User: What surface does this nanobody cover on its target, a bacterial DUF4177 domain-containing protein?

Target: MRYKVVELSIVTDDNIEEVLNTWTPRGWTFESLHFAMGTGSKRPSMAFLFFVRSRDDTSEAGELLGEEGEL

Starting binder: QVQLQESGGGSVQAGGSLRLSCVASGSSISKYDVDWYRQAPGKQRELVAGISTGGNPDYGDFVKGRFTISRDNAKNTVYLQMDSLKPEDTAVYYCAADKPIIRYDELGYWGHGTQVTVSS

Computed backbone of the complex, before any changes:
């Protein structure tokens, strides 16, 4: 499994949409979105978008399953 | 900054093999995840394979075990071994490098592409 993290320093709905539409056609699946708040701000100062690729049960579970560990 | 150059493309008959190389200069390839994409005439660019900085590979669905991606950081190179080639594998193949953590406004690094032609 591979992760990509995209750091967003100008947090708007348009920018979030742009990031999603940039990376999903490259085979990345959106996983989660996390916001960071700035001092004294009621709006996020940063966002981090997490993407995964090759989310494969067999590769992460290979040690537990034994036979699939050769994946 | 890193510059990427693909090589190893060419013409081969169906069932044959080719090995593509993506050679980096200007920076160490070890800092980057590297992906191979391909684009055939009239089609959209599609993921072929990728390899993380830690050497963890992933493959597009159509690969079905026929291709193998690897990296050799000492040679600053990422390889794509392509076996059991089919006419539908005919395309221009591109390598691309990105850091695992990027800013949304960063441009990735792309090579020029290398032509692969598979005849029946």
């Amino acid at each position: 499994m591979r992760y990509k993290v995209v750091e967003l320093s100008i947090v708007t709905d348009d920018n979030i949409e742009e990031v999603l539409n940039t990376w999903t056609p490259r085979g990345w699946t959106f996983e989660s979105l996390h916001f960071a708040m700035g001092t004294g701000s009621k709006r996020p100062s940063m966002a981090f978008l997490f993407f995964v690729r090759s989310r494969d049960d067999t590769s992460e579970a290979g040690e537990l399953l034994g036979e699939e560990g050769e994946l | 900054q890193v510059q990427l150059q693909e090589s190893g493309g060419g013409s081969v008959q169906a069932g044959g093999s080719l090995r593509l190389s993506c050679v980096a200069s200007g920076s160490s390839i070890s800092k980057y995840d590297v992906d191979w994409y391909r684009q055939a005439p009239g089609k959209q660019r599609e993921l072929v394979a990728g390899i993380s900085t830690g050497g963890n590979p992933d493959y597009g669905d159509f690969v079905k075990g026929r291709f193998t991606i690897s990296r050799d950081n000492a040679k600053n190179t990422v390889y794509l071994q392509m076996d059991s080639l089919k006419p539908e594998d005919t395309a221009v193949y591109y390598c691309a490098a990105d850091k695992p953590i990027i800013r949304y406004d960063e441009l990735g690094y792309w090579g020029h592409g290398t032509q692969v032609t598979v005849s029946s």

Expert: It covers a strand, a neighbouring helix and a basic patch. The binder's CDR3 loop pairs backbone to backbone with target Val5 and Glu7 and rests against helix residues Asn15, Val19 and Trp23. Binder Asp33, Asp35 and Asp58 form salt bridges with the patch made by target Arg2 and Arg53. All structures and binding outcomes here are computed, not measured.

User: Does binding rise after changing binder Arg103 to Asn?

Expert: No, it is predicted to stay about flat. Either side chain at this CDR3 position only grazes target Val6 and Glu7. The starting binder remains the parent sequence, on which the next candidate is built.

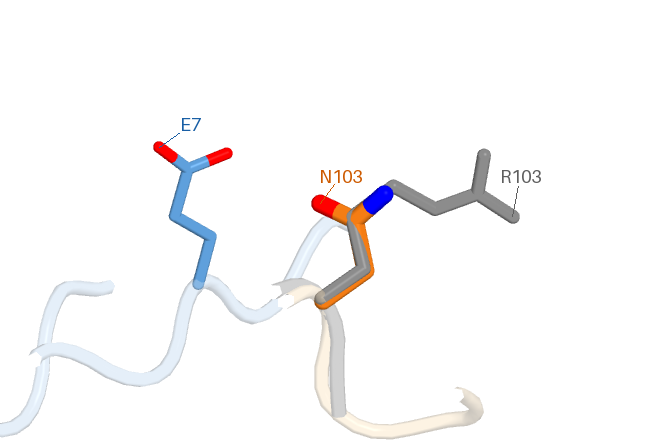
Arg103 to Asn near target Glu7, with the old side chain gray, the new one orange and the target blue. The close-ups each come from a single predicted structure, whose polar contacts are dashed; the discussion ignores those that don't recur across predictions.

User: What consequence does Asp35 to Ser with Tyr104 to Leu have?

Expert: Predicted binding becomes weaker. In the parent sequence, CDR1 Asp35 pairs with target Arg2 and Arg53, while CDR3 Tyr104 lies against target Leu8, Asn15 and Val19. The candidate cannot be placed reliably, and the two effects cannot be separated here.

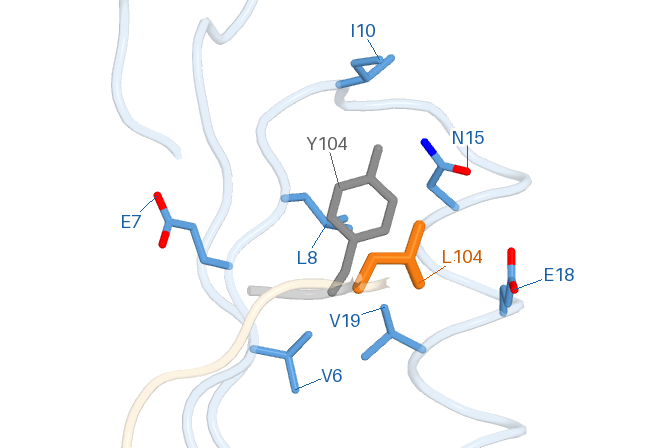
Tyr104 to Leu, with target Leu8, Asn15 and Val19.

User: Would you expect Ile51 to Glu to destabilise the complex?

Expert: Yes, destabilisation is predicted. Ile51, in CDR2, hardly reaches target Arg2, and the candidate's position is uncertain, so contacts offer little explanation. A charge may disturb the nanobody's own packing.

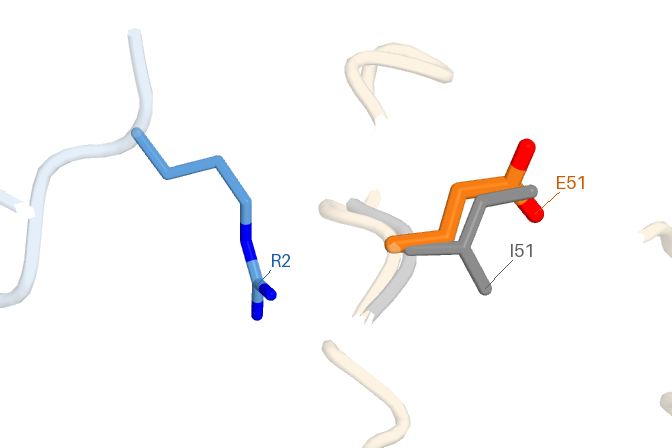
Ile51 to Glu near target Arg2, overlaid on the earlier pose.

User: What happens to binding when the binder carries Ile102 to Val?

Expert: Binding is predicted to improve. Valine keeps this CDR3 position's backbone hydrogen bonds to target Val5 and Glu7 and its packing against Val6 and Trp23, and adds contact with target Lys4. Binder Asp98 also gains a salt bridge to target Arg26, so the shorter side chain may let the loop settle better. This candidate becomes the parent sequence.

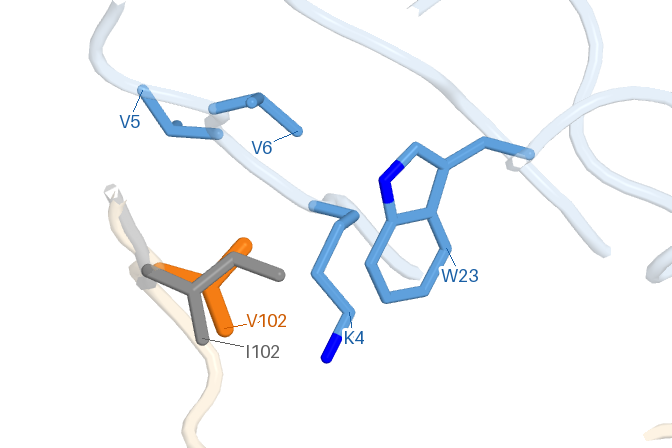
Ile102 to Val among target Lys4, Val5, Val6 and Trp23.

User: Does binding rise after Gly50 to Tyr with Ile51 to Met?

Expert: No, predicted binding falls sharply, and no dependable complex emerges. Both CDR2 residues originally skim target Arg2, and Gly50 also skims Arg53. A ring replacing glycine may crowd that spot, though methionine could contribute.

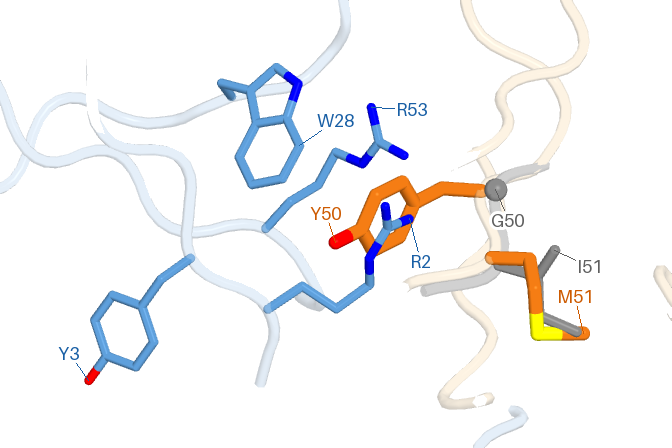
Gly50 to Tyr and Ile51 to Met, overlaid on the earlier pose near target Arg2 and Arg53.

User: What consequence does Tyr104 to Leu have by itself?

Expert: Binding is predicted to weaken. Tyrosine bonds through its backbone to target Glu7 and leans on Glu7 and Leu8. The leucine candidate has no trustworthy placement, but its result suggests that being hydrophobic is not enough here.

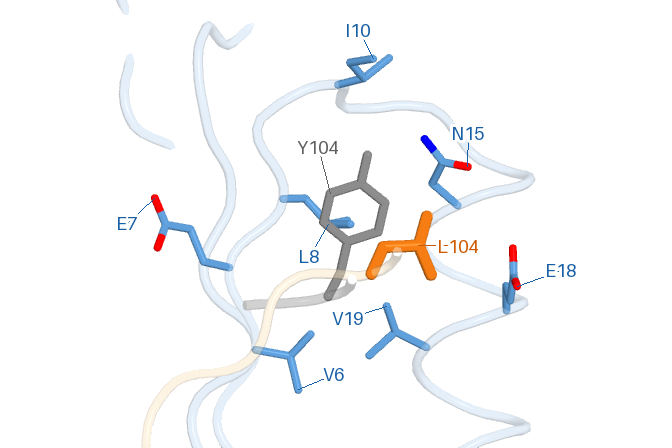
Tyr104 to Leu beside target Glu7 and Leu8.

User: Would you expect Val102 to Tyr to destabilise the complex?

Expert: Yes, severely, according to the prediction. Valine nestles among target Lys4, Val6 and Trp23, right where the backbones pair. Tyrosine is probably too large for that space, although its own contacts remain uncertain.

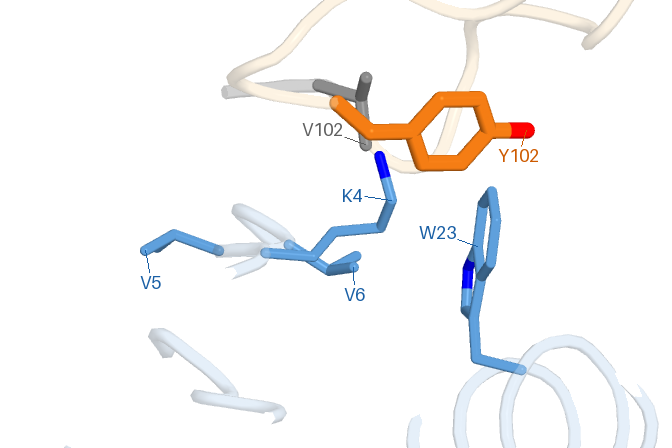
Val102 to Tyr among target Lys4, Val6 and Trp23.

User: What happens when the binder carries Ser52 to Glu?

Expert: Predicted binding stays roughly level. Both residues at this CDR2 position touch target Arg2, but glutamate forms no salt bridge despite its complementary charge. The parent sequence keeps serine.

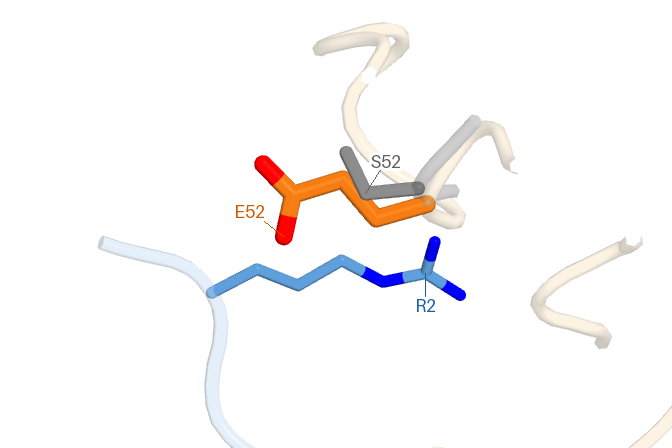
Ser52 to Glu beside target Arg2.

User: Does binding rise after Tyr104 to Gly?

Expert: No, it is computed to stay about flat. Glycine gives up the packing against target Glu7 and Leu8 but keeps the backbone hydrogen bond to Glu7, suggesting that the ring is dispensable. With no gain, tyrosine stays.

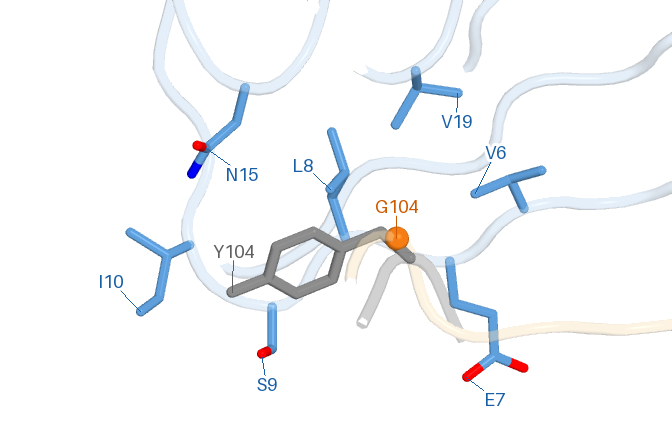
Tyr104 to Gly, with target Glu7 and Leu8.

User: What consequence does Tyr104 to Val have?

Expert: Modelled binding becomes weaker. Valine keeps the backbone bond to target Glu7 and touches Leu8 and Val19, but binder Val102 loses contact with target Val6. Since leucine also hurts and glycine does not, a branched aliphatic side chain may push the loop out of position.

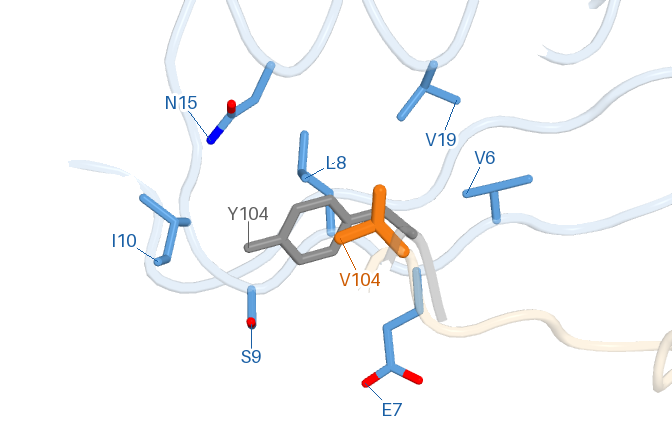
Tyr104 to Val near target Val6, Leu8 and Val19.

User: Would you expect Arg103 to Asn to destabilise the complex of the current parent sequence?

Expert: No, this time stabilisation is predicted, and Asn103 is carried forward. Both residues still only brush target Val6 and Glu7, so the contacts do not explain the gain. The same replacement is neutral beside Ile102, which suggests that its effect depends on its neighbour.

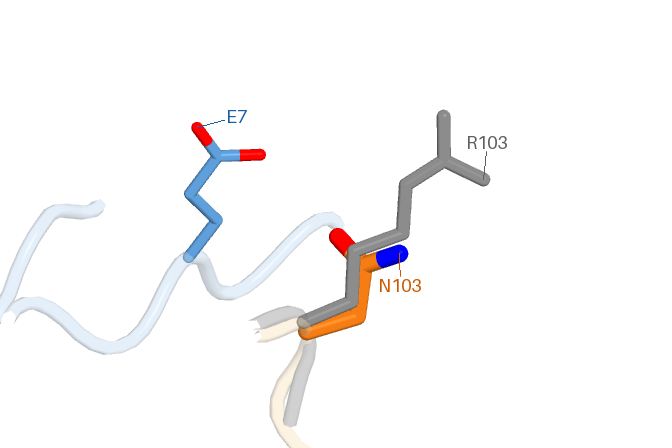
Arg103 to Asn beside target Glu7.

User: What happens when the binder carries Asp33 to Trp?

Expert: Predicted binding deteriorates greatly. This CDR1 aspartate forms salt bridges with target Arg2 and Lys4, whereas tryptophan merely lies against Arg2 and Trp28. Binder Ser52, Asp58 and Val102 also lose their packing against target Arg2, Arg53 and Trp23, respectively. New contacts from binder Asp98 to target Lys4 and binder Trp110 to target Arg26 apparently cannot compensate.

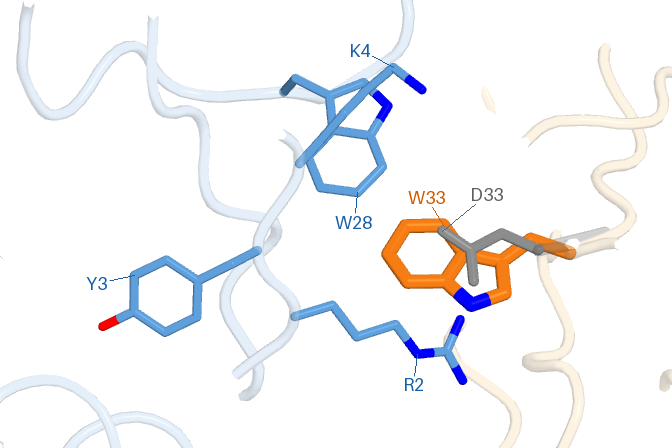
Asp33 to Trp, with target Arg2, Lys4 and Trp28.

User: Does binding rise after Ser52 to Lys?

Expert: No, it is predicted to fall steeply, leaving the complex poorly defined. Serine sits against target Arg2, where lysine would bring another positive charge. Because glutamate is tolerated, repulsion seems a likelier cause than size alone.

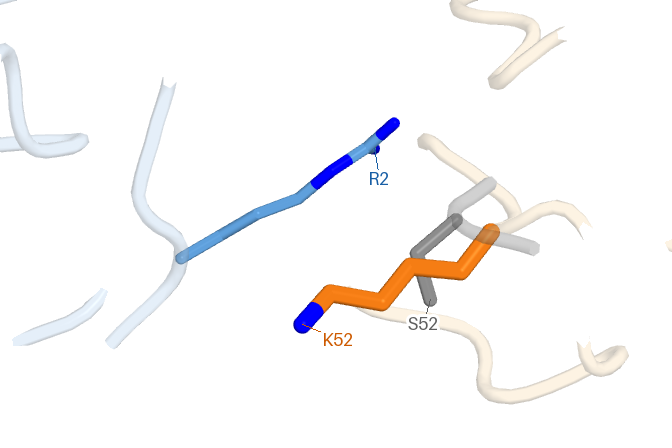
Ser52 to Lys beside target Arg2.

User: What consequence does Ile101 to Glu have?

Expert: Binding is expected to weaken. This CDR3 isoleucine rests on target Val5 and Glu7. Glutamate retains the Val5 contact but puts its negative charge near Glu7, which probably repels it.

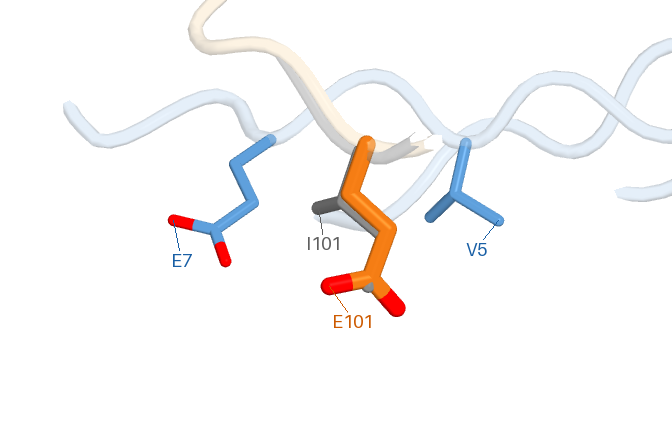
Ile101 to Glu beside target Val5 and Glu7.

User: Would you expect Ile51 to Trp with Asp58 to Tyr to destabilise the complex?

Expert: Yes, a large destabilisation is predicted, with no reliable arrangement. Asp58, in CDR2, forms salt bridges with target Arg2 and Arg53 and a hydrogen bond with Ser54. Losing its charge is a plausible cause, but bulky tryptophan at binder position 51, on the fringe of the interface, may also matter.

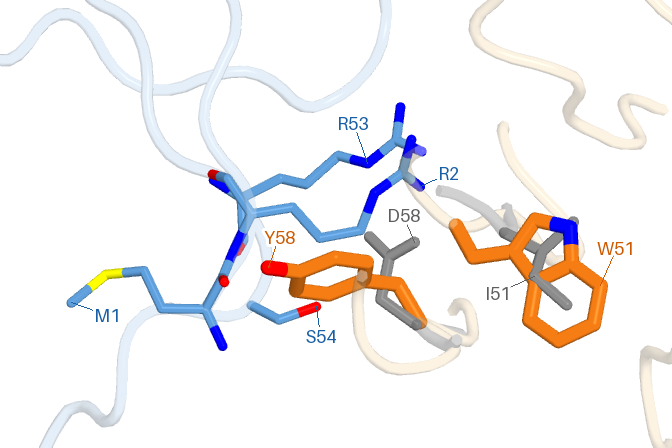
Ile51 to Trp and Asp58 to Tyr, overlaid on the earlier pose near target Arg2, Arg53 and Ser54.

User: What happens when the binder carries Leu107 to Tyr?

Expert: Predicted binding improves. Leucine at this CDR3 position scarcely meets target Arg26. Tyrosine hydrogen-bonds to target Glu18, lies against Thr22 and makes a backbone hydrogen bond with Arg26. Its longer reach and hydroxyl seem to suit this partly polar helix face, and it joins the parent sequence.

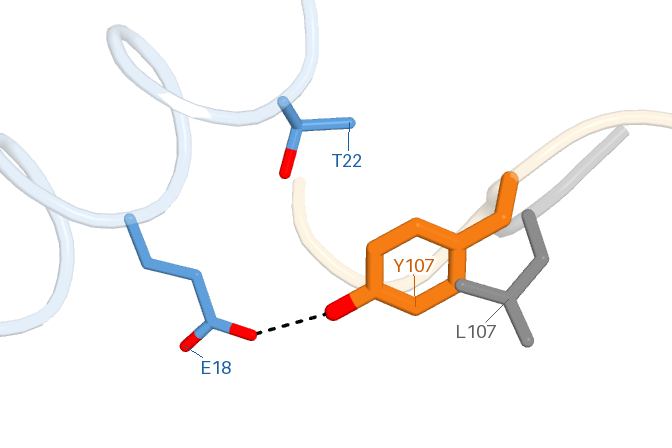
Leu107 to Tyr near target Glu18 and Thr22, with the old binder overlaid on the new pose.

User: Does binding rise after Ile51 to Asp with Asp98 to Glu?

Expert: No, computed binding drops heavily, and the candidate's placement is unclear. CDR3 Asp98 touches target Trp23 and pairs with Arg26, a fit that a longer acid might spoil. Ile51 has little target contact, but glutamate there is already unfavourable, so either replacement could be responsible.

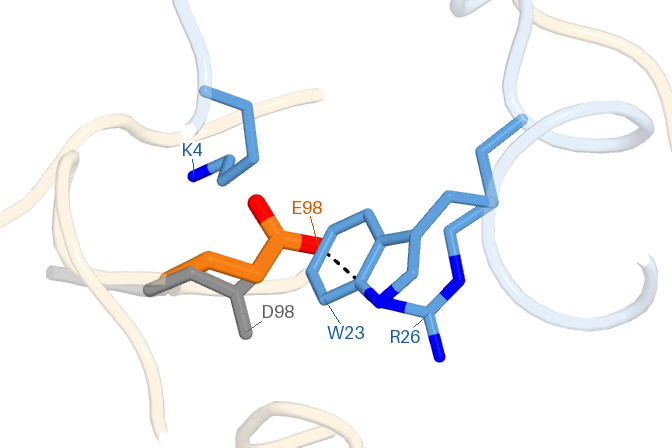
Asp98 to Glu, with target Lys4, Trp23 and Arg26.

User: What consequence does Ile51 to Val with Val102 to Pro have?

Expert: Predicted binding becomes stronger, and both enter the parent sequence. Val51, like isoleucine, only grazes target Arg2. Pro102 keeps the backbone bond to target Glu7 and the Trp23 contact, but loses the Val6 contact and, lacking an amide hydrogen, the bond to Val5. Binder Pro100 also loses its backbone bond to target Val5, and binder Ile101 its contact with target Glu7.

In exchange, binder Asp35 gains a salt bridge to target Arg26, and binder Asp58 and Tyr59 gain hydrogen bonds to target Ser54. The nanobody may sit differently, but neither replacement can be credited alone.

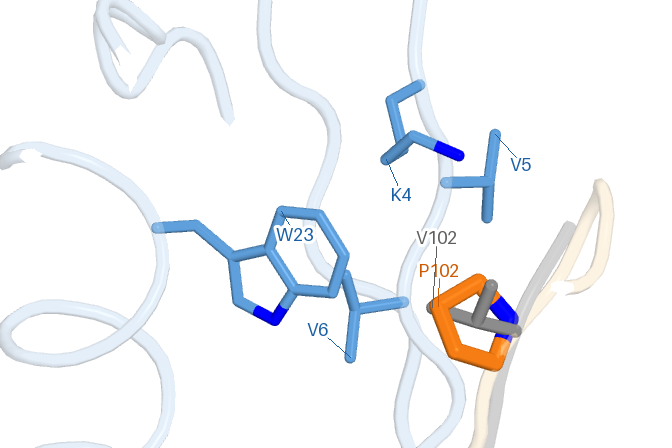
Val102 to Pro among target Val5, Val6 and Trp23.

User: Would you expect Gly50 to Trp to destabilise the complex?

Expert: Yes, the predicted loss is large, and no credible placement remains. Glycine lies just within reach of target Arg2 and Arg53. As may happen with tyrosine, a big ring probably crowds these arginines where they meet the binder's aspartates.

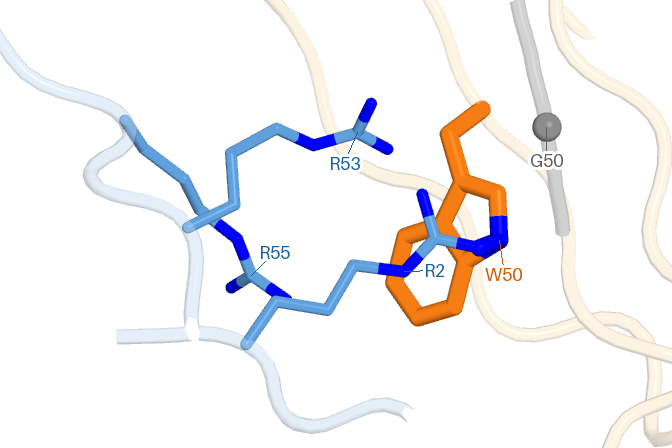
Gly50 to Trp near target Arg2, Arg53 and Arg55.

User: Which candidate is best overall?

Expert: The one carrying Val51, Pro102, Asn103 and Tyr107. It is predicted to bind far better than the start, with a confidently modelled interface.

Its sequence is: QVQLQESGGGSVQAGGSLRLSCVASGSSISKYDVDWYRQAPGKQRELVAGVSTGGNPDYGDFVKGRFTISRDNAKNTVYLQMDSLKPEDTAVYYCAADKPIPNYDEYGYWGHGTQVTVSS

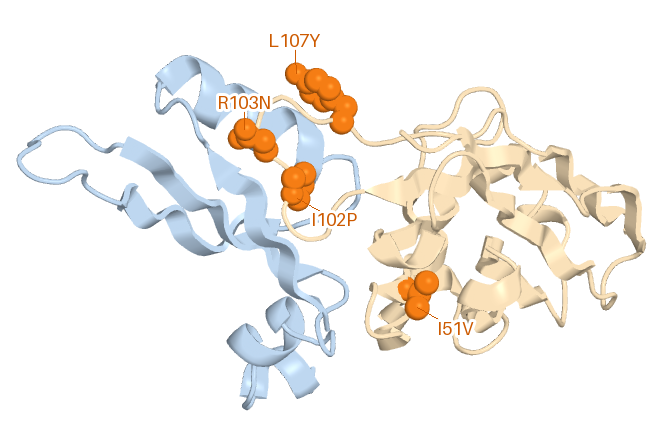
The whole final complex, with the target pale blue, the binder pale orange and side chains that differ from the start as orange spheres.

User: What does this target want from a binder?

Expert: The predictions favor aspartates at binder positions 33, 35, 58 and 98, facing the basic surface of target Arg2, Lys4, Arg26 and Arg53. Along the target strand, they favor backbone pairing with Glu7, isoleucine at binder 101 and a compact residue at 102 against target Trp23: valine, or proline together with Val51. Binder Asn103, which ends up hydrogen-bonded to target Ser9, and binder Tyr107, which reaches target Glu18 and Thr22, extend the interface. Binder position 104 accepts tyrosine or glycine.

In the binder, the predictions argue against large rings at 33, 50 and 102, positive charge at 52, negative charge at 51 or 101, and leucine or valine at 104.